Target, a c-type cytochrome from Rhodobacterales: MLRAASLLFVSFAVTPAWATENGLGQGIFNTNCIICHGETGAGDDETPDIRGIPLGALRRALHGFDKMPEFALDDDAVAALHAYLRSLDPES

Starting design, a 65-residue minibinder: SKEEIMEELQRIYDEAKELKKKGDKKKIKALRRKAREVLISIMKNNPEVFKAAEDLIRKIALALQ

Folding the sequences together gives this model.
Amino acid sequence: MLRAASLLFVSFAVTPAWATENGLGQGIFNTNCIICHGETGAGDDETPDIRGIPLGALRRALHGFDKMPEFALDDDAVAALHAYLRSLDPES
Amino acid sequence: SKEEIMEELQRIYDEAKELKKKGDKKKIKALRRKAREVLISIMKNNPEVFKAAEDLIRKIALALQ
């Protein structure tokens, strides 16, 4: 009976902290993306604008295409990066 | 090796800082292209080194903006 309360406590520890993911996402962006896509994610004459990219499109891009390399990011890292890129969207 | 990669990254960072002081936008753009190629190669061939050098890579990326 008392062990059911412990399971609920573990579920609480898994709750997403989008603010923490934004901090992690910014770090991932600054390390992996900013060199090509710019400080704002807007890109330049050689790289596309990725601000507000949908999650599915982000996942596909992270497998690599054309000049964009593959990135080995786990699911938590991808979610954090996605949240950060959405925060850069000028229409958000 | 890790040591050789870290030395190359440090050289790129030192050059980026120098070019930024001078405001030489043409050379900054050229170094940015070189840095992109170097970083892509590290990501593909030495991902553990890329992760270990995250702070230096971040400094390079910001210096080349």
């Amino acid at each position: 009976m008392l062990r059911a309360a412990s399971l609920l406590f573990v579920s609480f520890a898994v709750t997403p902290a989008w603010a923490t993911e934004n901090g992690l996402g910014q770090g991932i962006f600054n390390t992996n993306c900013i060199i090509c896509h710019g400080e704002t994610g807007a890109g330049d004459d050689e790289t596309p604008d990725i601000r507000g990219i949908p999650l599915g499109a982000l996942r596909r891009a992270l497998h690599g295409f054309d000049k964009m390399p593959e990135f080995a990011l786990d699911d938590d890292a991808v979610a954090a990066l996605h949240a950060y890129l959405r925060s850069l969207d000028p229409e958000s | 090796s890790k040591e050789e990669i870290m030395e190359e990254l440090q050289r790129i960072y030192d050059e980026a800082k120098e070019l930024k002081k001078k405001g030489d936008k043409k050379k900054i753009k050229a170094l940015r292209r070189k840095a992109r190629e170097v970083l892509i190669s590290i990501m593909k061939n030495n991902p553990e080194v890329f992760k270990a050098a995250e702070d230096l890579i971040r400094k390079i990326a910001l210096a080349l903006q």

The target site comprised helical residues between Gly27 and Cys36 and loops bearing Gly38, Glu39, Asp44 to Thr47 and Asp66 to Phe71. From helix 2, the binder's Arg36 bridged the target's Asp44 and Glu46, while binder Ile40 and Met43 lay against target Pro69 and Phe71, respectively. Binder helix 3 ran along the target's Asn30, Thr31 and Ile35. All structures and outcomes here were computed, and none was measured in an assay. Each round was compared with the parent, the best design up to that point.

In round 1, introducing A61S/L62M gave a predicted improvement in binding. On binder helix 3, Ser61 rested against the target's Ile35 as alanine had. Leu62 had only grazed the target's Ile34, whereas the longer, more flexible methionine packed against target Asn30. That contact may have outweighed the loss of a salt bridge from binder Lys29 to target Asp45, although neither replacement was tested alone. Both were carried forward.

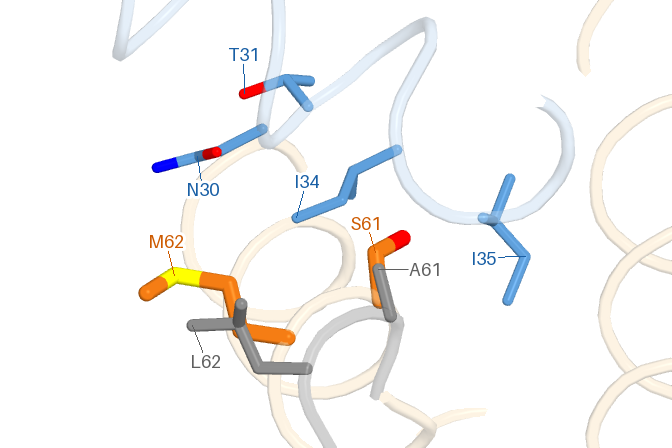
A61S/L62M beside target Asn30, Thr31, Ile34 and Ile35, with old side chains gray, new ones orange and target residues blue. Dashes in these pictures mark polar contacts in a single prediction; a bond that most other predictions lack is treated as absent in the text.

With L39I/M43V in round 2, the complex was predicted to form about as readily as before. Both helix 2 positions kept their partners, Ile39 against the target's Ile35 and Val43 against its Pro69 and Phe71, suggesting that these nonpolar surfaces accepted branched side chains. Binder Phe50 ceased to pack against target Thr31. The parent was retained.

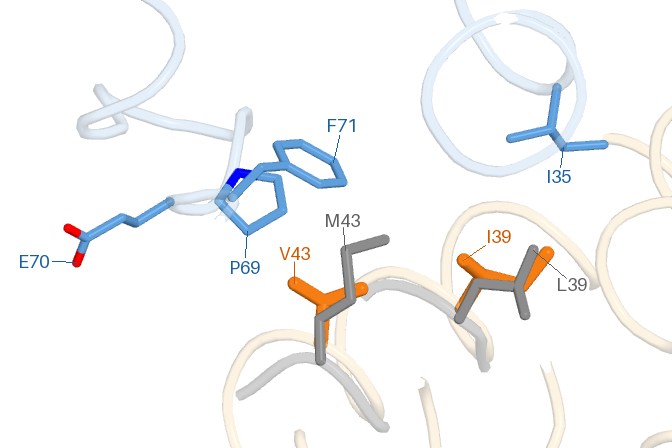
L39I/M43V with target Ile35, Pro69, Glu70 and Phe71.

In round 3, there was reason to expect that M43I made binding stronger. Isoleucine covered the target's Pro69 and Phe71 as methionine had; being less flexible than methionine and larger than valine, it may have fitted these rings better. Elsewhere, binder Arg58 gained packing against target Thr31 while Phe50 lost it. This variant became the parent.

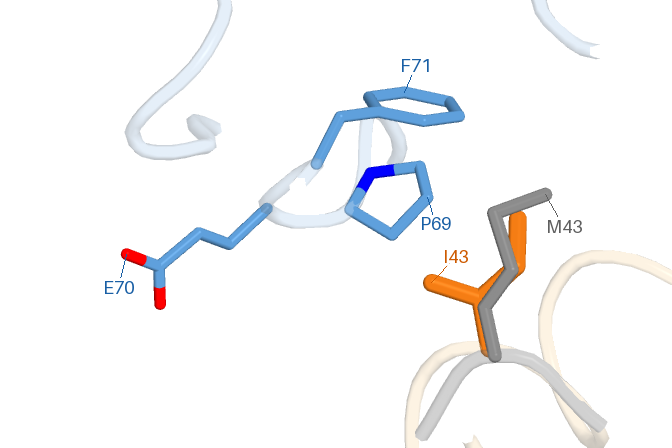
M43I with target Pro69, Glu70 and Phe71.

Round 4 introduced R32T/R36E/K44R/Q65E, and predicted binding declined steeply, with no reliable placement of the binder. In the parent, Arg36 had hydrogen-bonded to the backbone of the target's Ile35 and Cys36 and paired with its Asp44 and Glu46. Glutamate would face those acids with like charge, making R36E the likeliest cause, though Q65E also put an acid near target Glu39. The set was discarded.

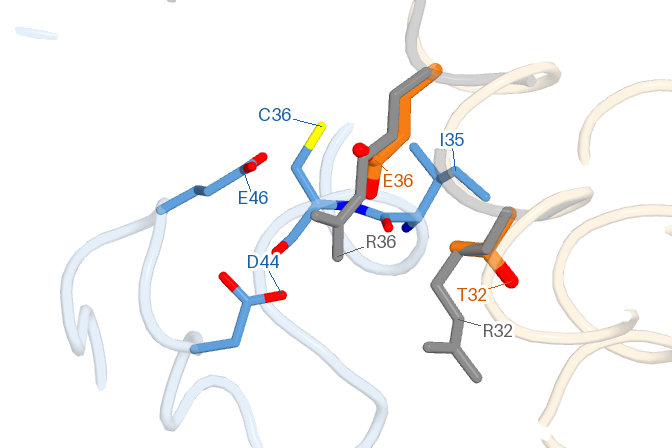
R32T and R36E, superposed on the parent's pose, with target Ile35, Cys36, Asp44 and Glu46.

After A35K/Q65N in round 5, the complex was expected to form far less readily, and its arrangement was uncertain. The binder's terminal Gln65 had hydrogen-bonded to the backbone of target Ile34 and Glu39, which the shorter asparagine might not reach. Lysine at binder position 35 also put bulk and charge where alanine had skimmed the target's Ile35. Neither was kept.

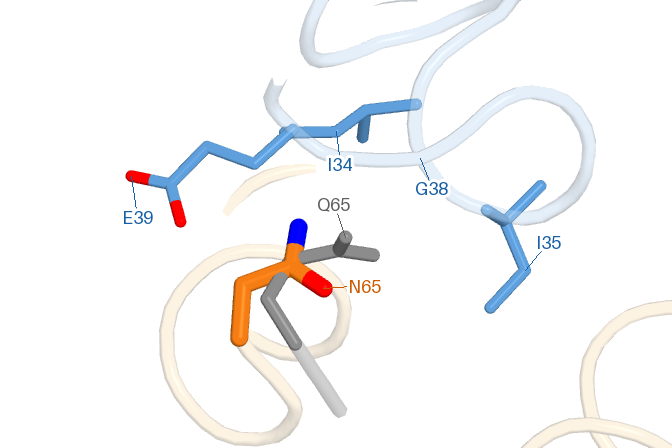
Q65N, superposed on the parent's pose, with target Ile34, Ile35, Gly38 and Glu39.

The calculations in round 6 indicated that R32N/L64K made binding much weaker, and they yielded no dependable pose. Binder Leu64 had packed against the target's Ile35, which Arg32 only brushed. A charged lysine plausibly made a poor cover for this hydrocarbon side chain, although a share for R32N could not be excluded. The parent stood.

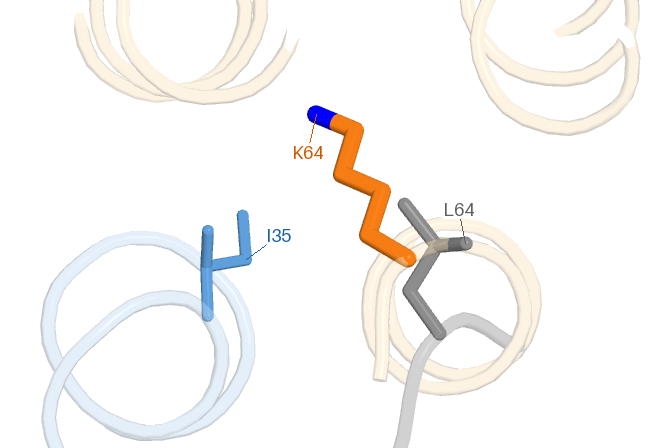
L64K with target Ile35.

Introducing F50M/E54I in round 7 brought a large decline in predicted binding and left the docking unresolved. On binder helix 3, Glu54 had lain against the target's Thr31, and Phe50 had been at the margin of Thr31 and Asn32. Isoleucine may have suited this polar patch poorly, or the phenyl ring may have supported the binder's own fold. The pair was dropped.

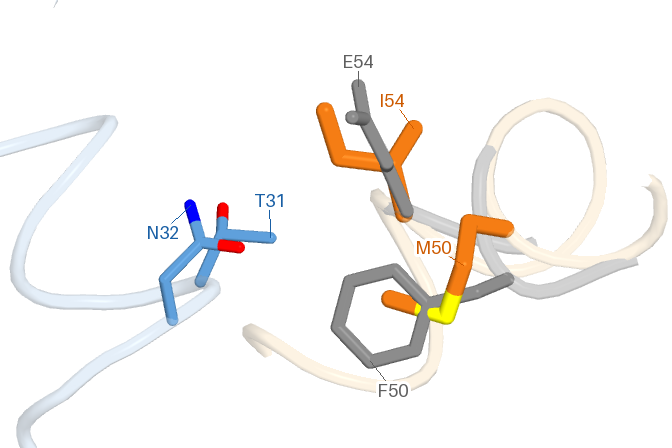
F50M/E54I, superposed on the parent's pose, with target Thr31 and Asn32.

With K22A/L39I/K44R/K59N in round 8, the modelled complex formed more readily. Binder Lys44 had packed against target Pro69; arginine instead hydrogen-bonded to the backbone of target Asp66 and Lys67, a role suited to its guanidinium group. Ile39 kept leucine's contact with target Ile35, and binder positions 22 and 59 had no persistent partner before or after. The new bonds offered the clearest explanation, but K44R was not isolated. All four replacements were carried forward.

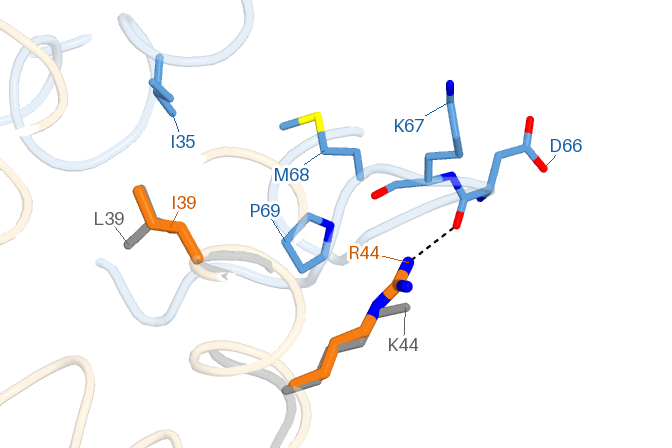
L39I and K44R with target Ile35, Asp66, Lys67, Met68 and Pro69.

In round 9, R36E/I57L/R58K/S61F was expected to make binding far weaker, and no trustworthy pose emerged. Charge reversal at binder position 36 again placed an acid near the target's Asp44. In addition, phenylalanine may have crowded target Ile35 where the small Ser61 had fitted, and lysine may not have reproduced the packing of Arg58 against target Asn30 and Thr31. Binder Ile57 had been peripheral. The variant was set aside.

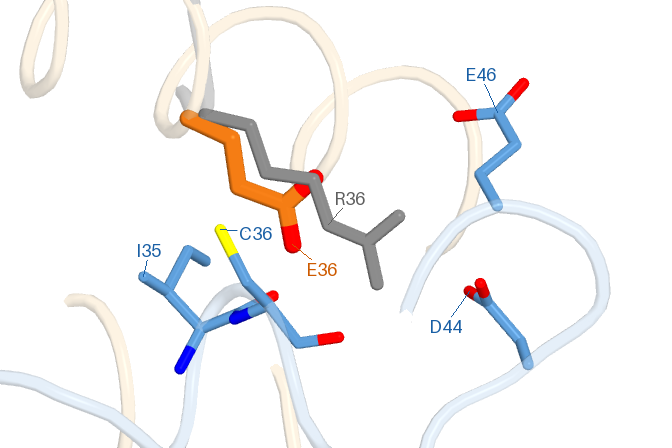
R36E, superposed on the parent's pose, with target Ile35, Cys36, Asp44 and Glu46.

Round 10 introduced K27G/S61G, and the result was an improvement in predicted binding. Binder position 27 made no lasting target contact in either form. Gly61 only grazed the target's Ile34 and Ile35, where serine had packed against Ile35. Binder Gln65 gained packing against target Gly38, while Ile39 lost its contact with Ile35. Removing a side chain may have let helix 3 settle more favorably, but the contacts did not clearly account for the gain. This became the parent.

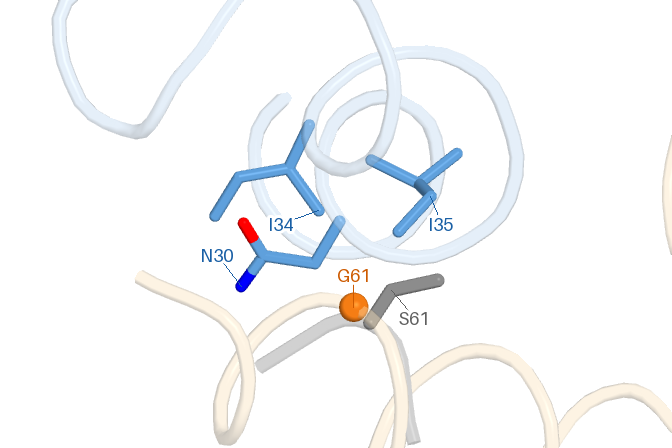
S61G with target Asn30, Ile34 and Ile35.

When the binder underwent R32N/F50K/E54H/R58K in round 11, the complex was predicted to form much less readily. The pose shifted, and none of the new side chains held a steady contact. The packing of binder Glu54 and Arg58 against target Thr31 disappeared, along with the hydrogen bond from Arg58. Binder Leu64 left target Ile35, although Ile39 regained it. Helix 3 appeared to have lost its footing, and the parent was retained.

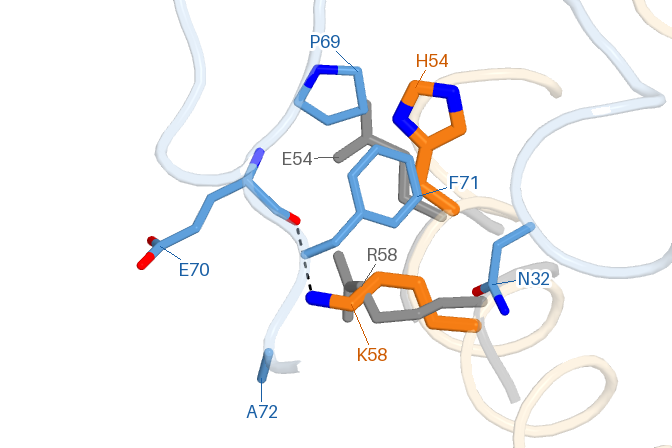
E54H and R58K, with the parent superposed on the variant's pose, beside target Asn32, Pro69, Glu70, Phe71 and Ala72.

In round 12, there was reason to expect that R33Q/R36V/I57L/G61K made binding much weaker; the binder could not be placed with confidence. Its Arg33 had paired with the target's Glu46, and Arg36 with both Asp44 and Glu46. Neutral glutamine and valine could form no such salt bridges, suggesting that avoiding repulsion was not enough. Lys61 also added a long chain close to target Ile34 and Ile35. None was adopted.

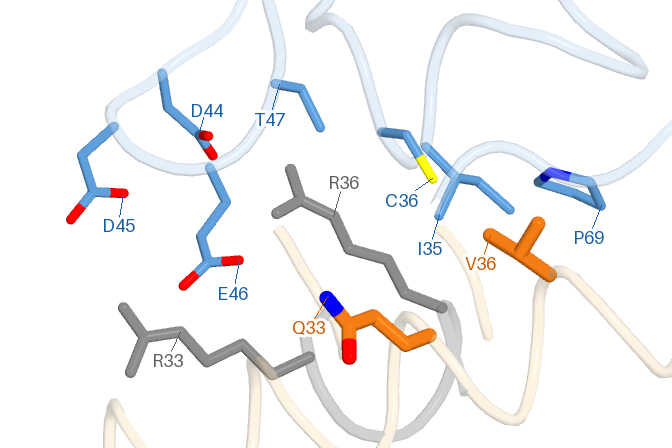
R33Q and R36V with target Ile35, Cys36, Asp44, Asp45, Glu46, Thr47 and Pro69.

Introducing I40A/F50W in round 13 produced a sharp fall in computed binding, without a well-defined complex. Alanine probably left the target's Pro69 less covered than binder Ile40 had, while tryptophan may have been too large for the space beside target Thr31 and Asn32. The effects could not be separated, and the parent stood.

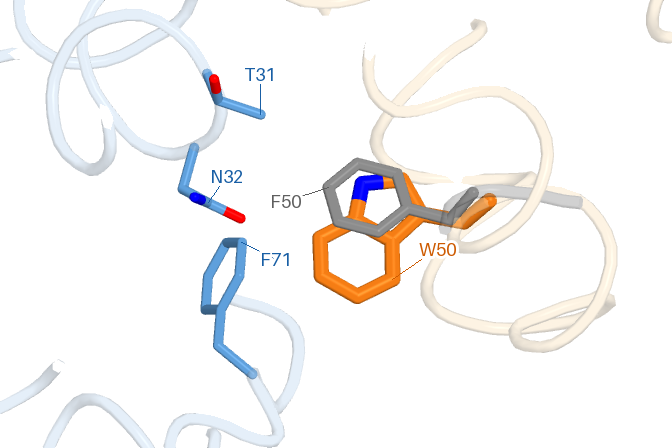
F50W with target Thr31, Asn32 and Phe71.

With M62S/Q65F in round 14, the complex was expected to form far less readily, and no credible pose was found. Serine was probably too short to match the packing of binder Met62 against target Asn30. Phenylalanine lacked the amide with which binder Gln65 could bond to the backbone of target Ile34 and Glu39. Both were discarded.

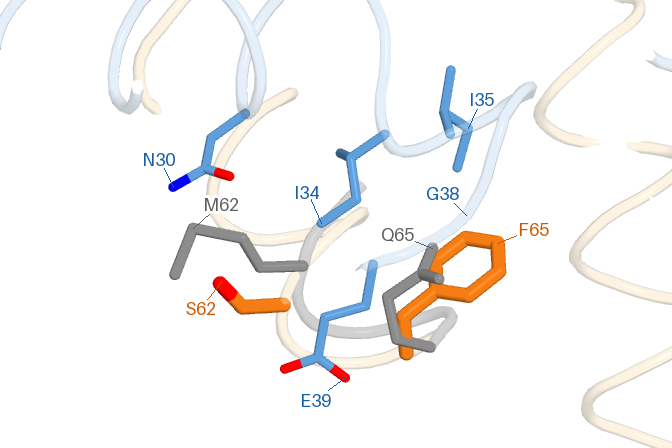
M62S/Q65F with target Asn30, Ile34, Ile35, Gly38 and Glu39.

In round 15, R32P/F50L was predicted to weaken binding greatly, leaving the binder's position uncertain. Both original residues had made only glancing contacts, Arg32 with the target's Ile35 and Phe50 with its Thr31 and Asn32, so lost contacts explained little. Proline, which lacks a backbone amide hydrogen, may have disrupted binder helix 2. The pair was not kept.

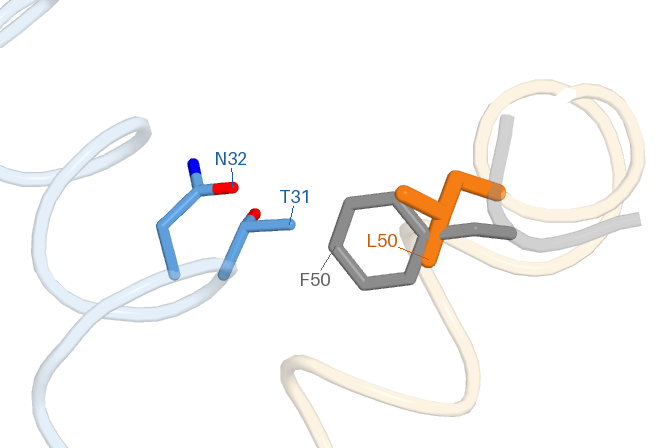
F50L, superposed on the parent's pose, with target Thr31 and Asn32.

Round 16 introduced I40W/F50A, giving a large predicted decline and no settled pose. Tryptophan may have overfilled the space between binder position 40 and target Pro69, while alanine removed the ring at position 50. Every variant lacking Phe50 fared badly, hinting at a structural role, but each also carried another replacement. The parent was unchanged.

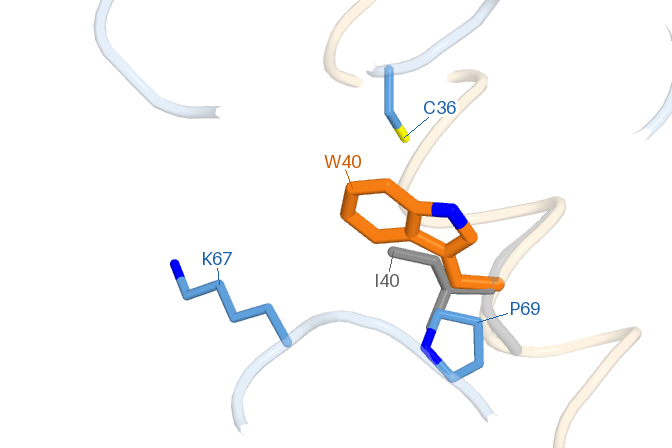
I40W, superposed on the parent's pose, with target Cys36, Lys67 and Pro69.

After R44Y alone in round 17, the modelled complex formed far less readily. Tyrosine packed against the target's Pro69, but the hydrogen bonds from binder Arg44 to the backbone of target Asp66 and Lys67 were gone. Because lysine had been tolerated without those bonds in earlier parents, lost charge or added ring bulk may also have contributed. Arginine was retained.

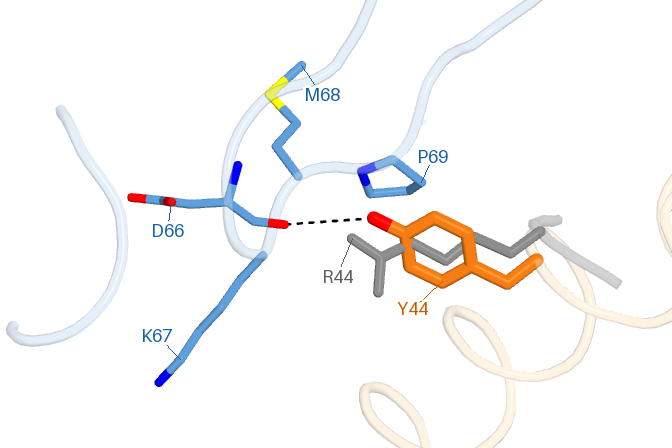
R44Y with target Asp66, Lys67, Met68 and Pro69.

In round 18, A35V/I43V/E54A/L64F was expected to make binding much weaker and gave no reliable arrangement. Binder Val35 and Phe64 both added bulk around the target's Ile35, while Ala54 shortened the side chain that had met target Thr31. Val43 offered less surface to target Pro69 and Phe71, but its tolerance in round 2 made it an unlikely sole cause. The set was discarded.

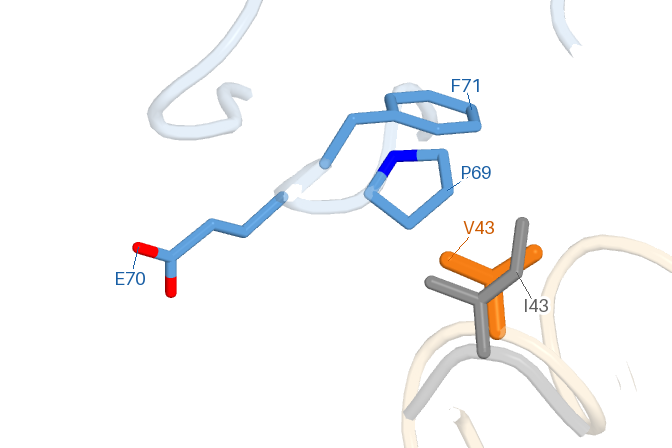
I43V with target Pro69, Glu70 and Phe71.

The best design came from round 10 and carried K22A/K27G/L39I/M43I/K44R/K59N/A61G/L62M. Its predicted binding was far better than that of the starting design, and its interface was modelled with confidence.

Final design: SKEEIMEELQRIYDEAKELKKAGDKKGIKALRRKAREVIISIIRNNPEVFKAAEDLIRNIGMALQ

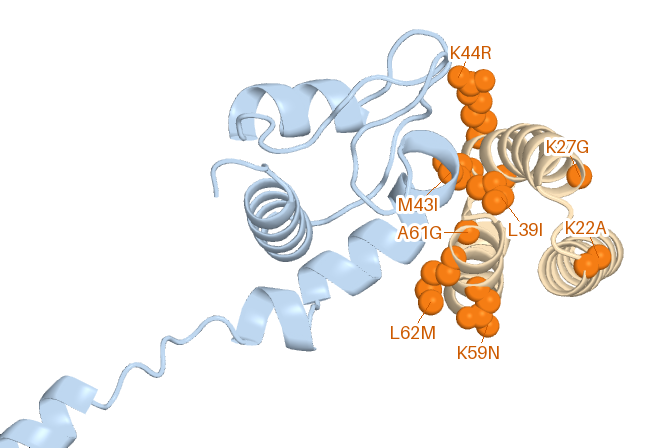
The final complex, with the target pale blue, the binder pale orange and side chains differing from the start as orange spheres.

On binder helix 2, the predictions favored Arg33 and Arg36 facing the target's acidic loop, with Arg36 also bonding to the backbone of target Ile35 and Cys36. They favored medium-sized aliphatic residues, Ile40 and Ile43, over the target's Pro69 and Phe71, and Arg44 toward the backbone of its Asp66 and Lys67. On helix 3, they favored long side chains along the target's Asn30 and Thr31 (Glu54, Arg58 and Met62), a very small residue at position 61, and Leu64 against target Ile35. The terminal Gln65 supplied hydrogen bonds to the backbone of target Ile34 and Glu39.

The predictions disfavored acidic or neutral replacements for binder Arg36, tyrosine at 44, added bulk or charge around the target's Ile35, and replacement of binder Arg32, Phe50 or Gln65. Only the preference for isoleucine over methionine at 43 and for arginine over tyrosine at 44 rested on single replacements; the others were inferred from modelled contacts and combined changes.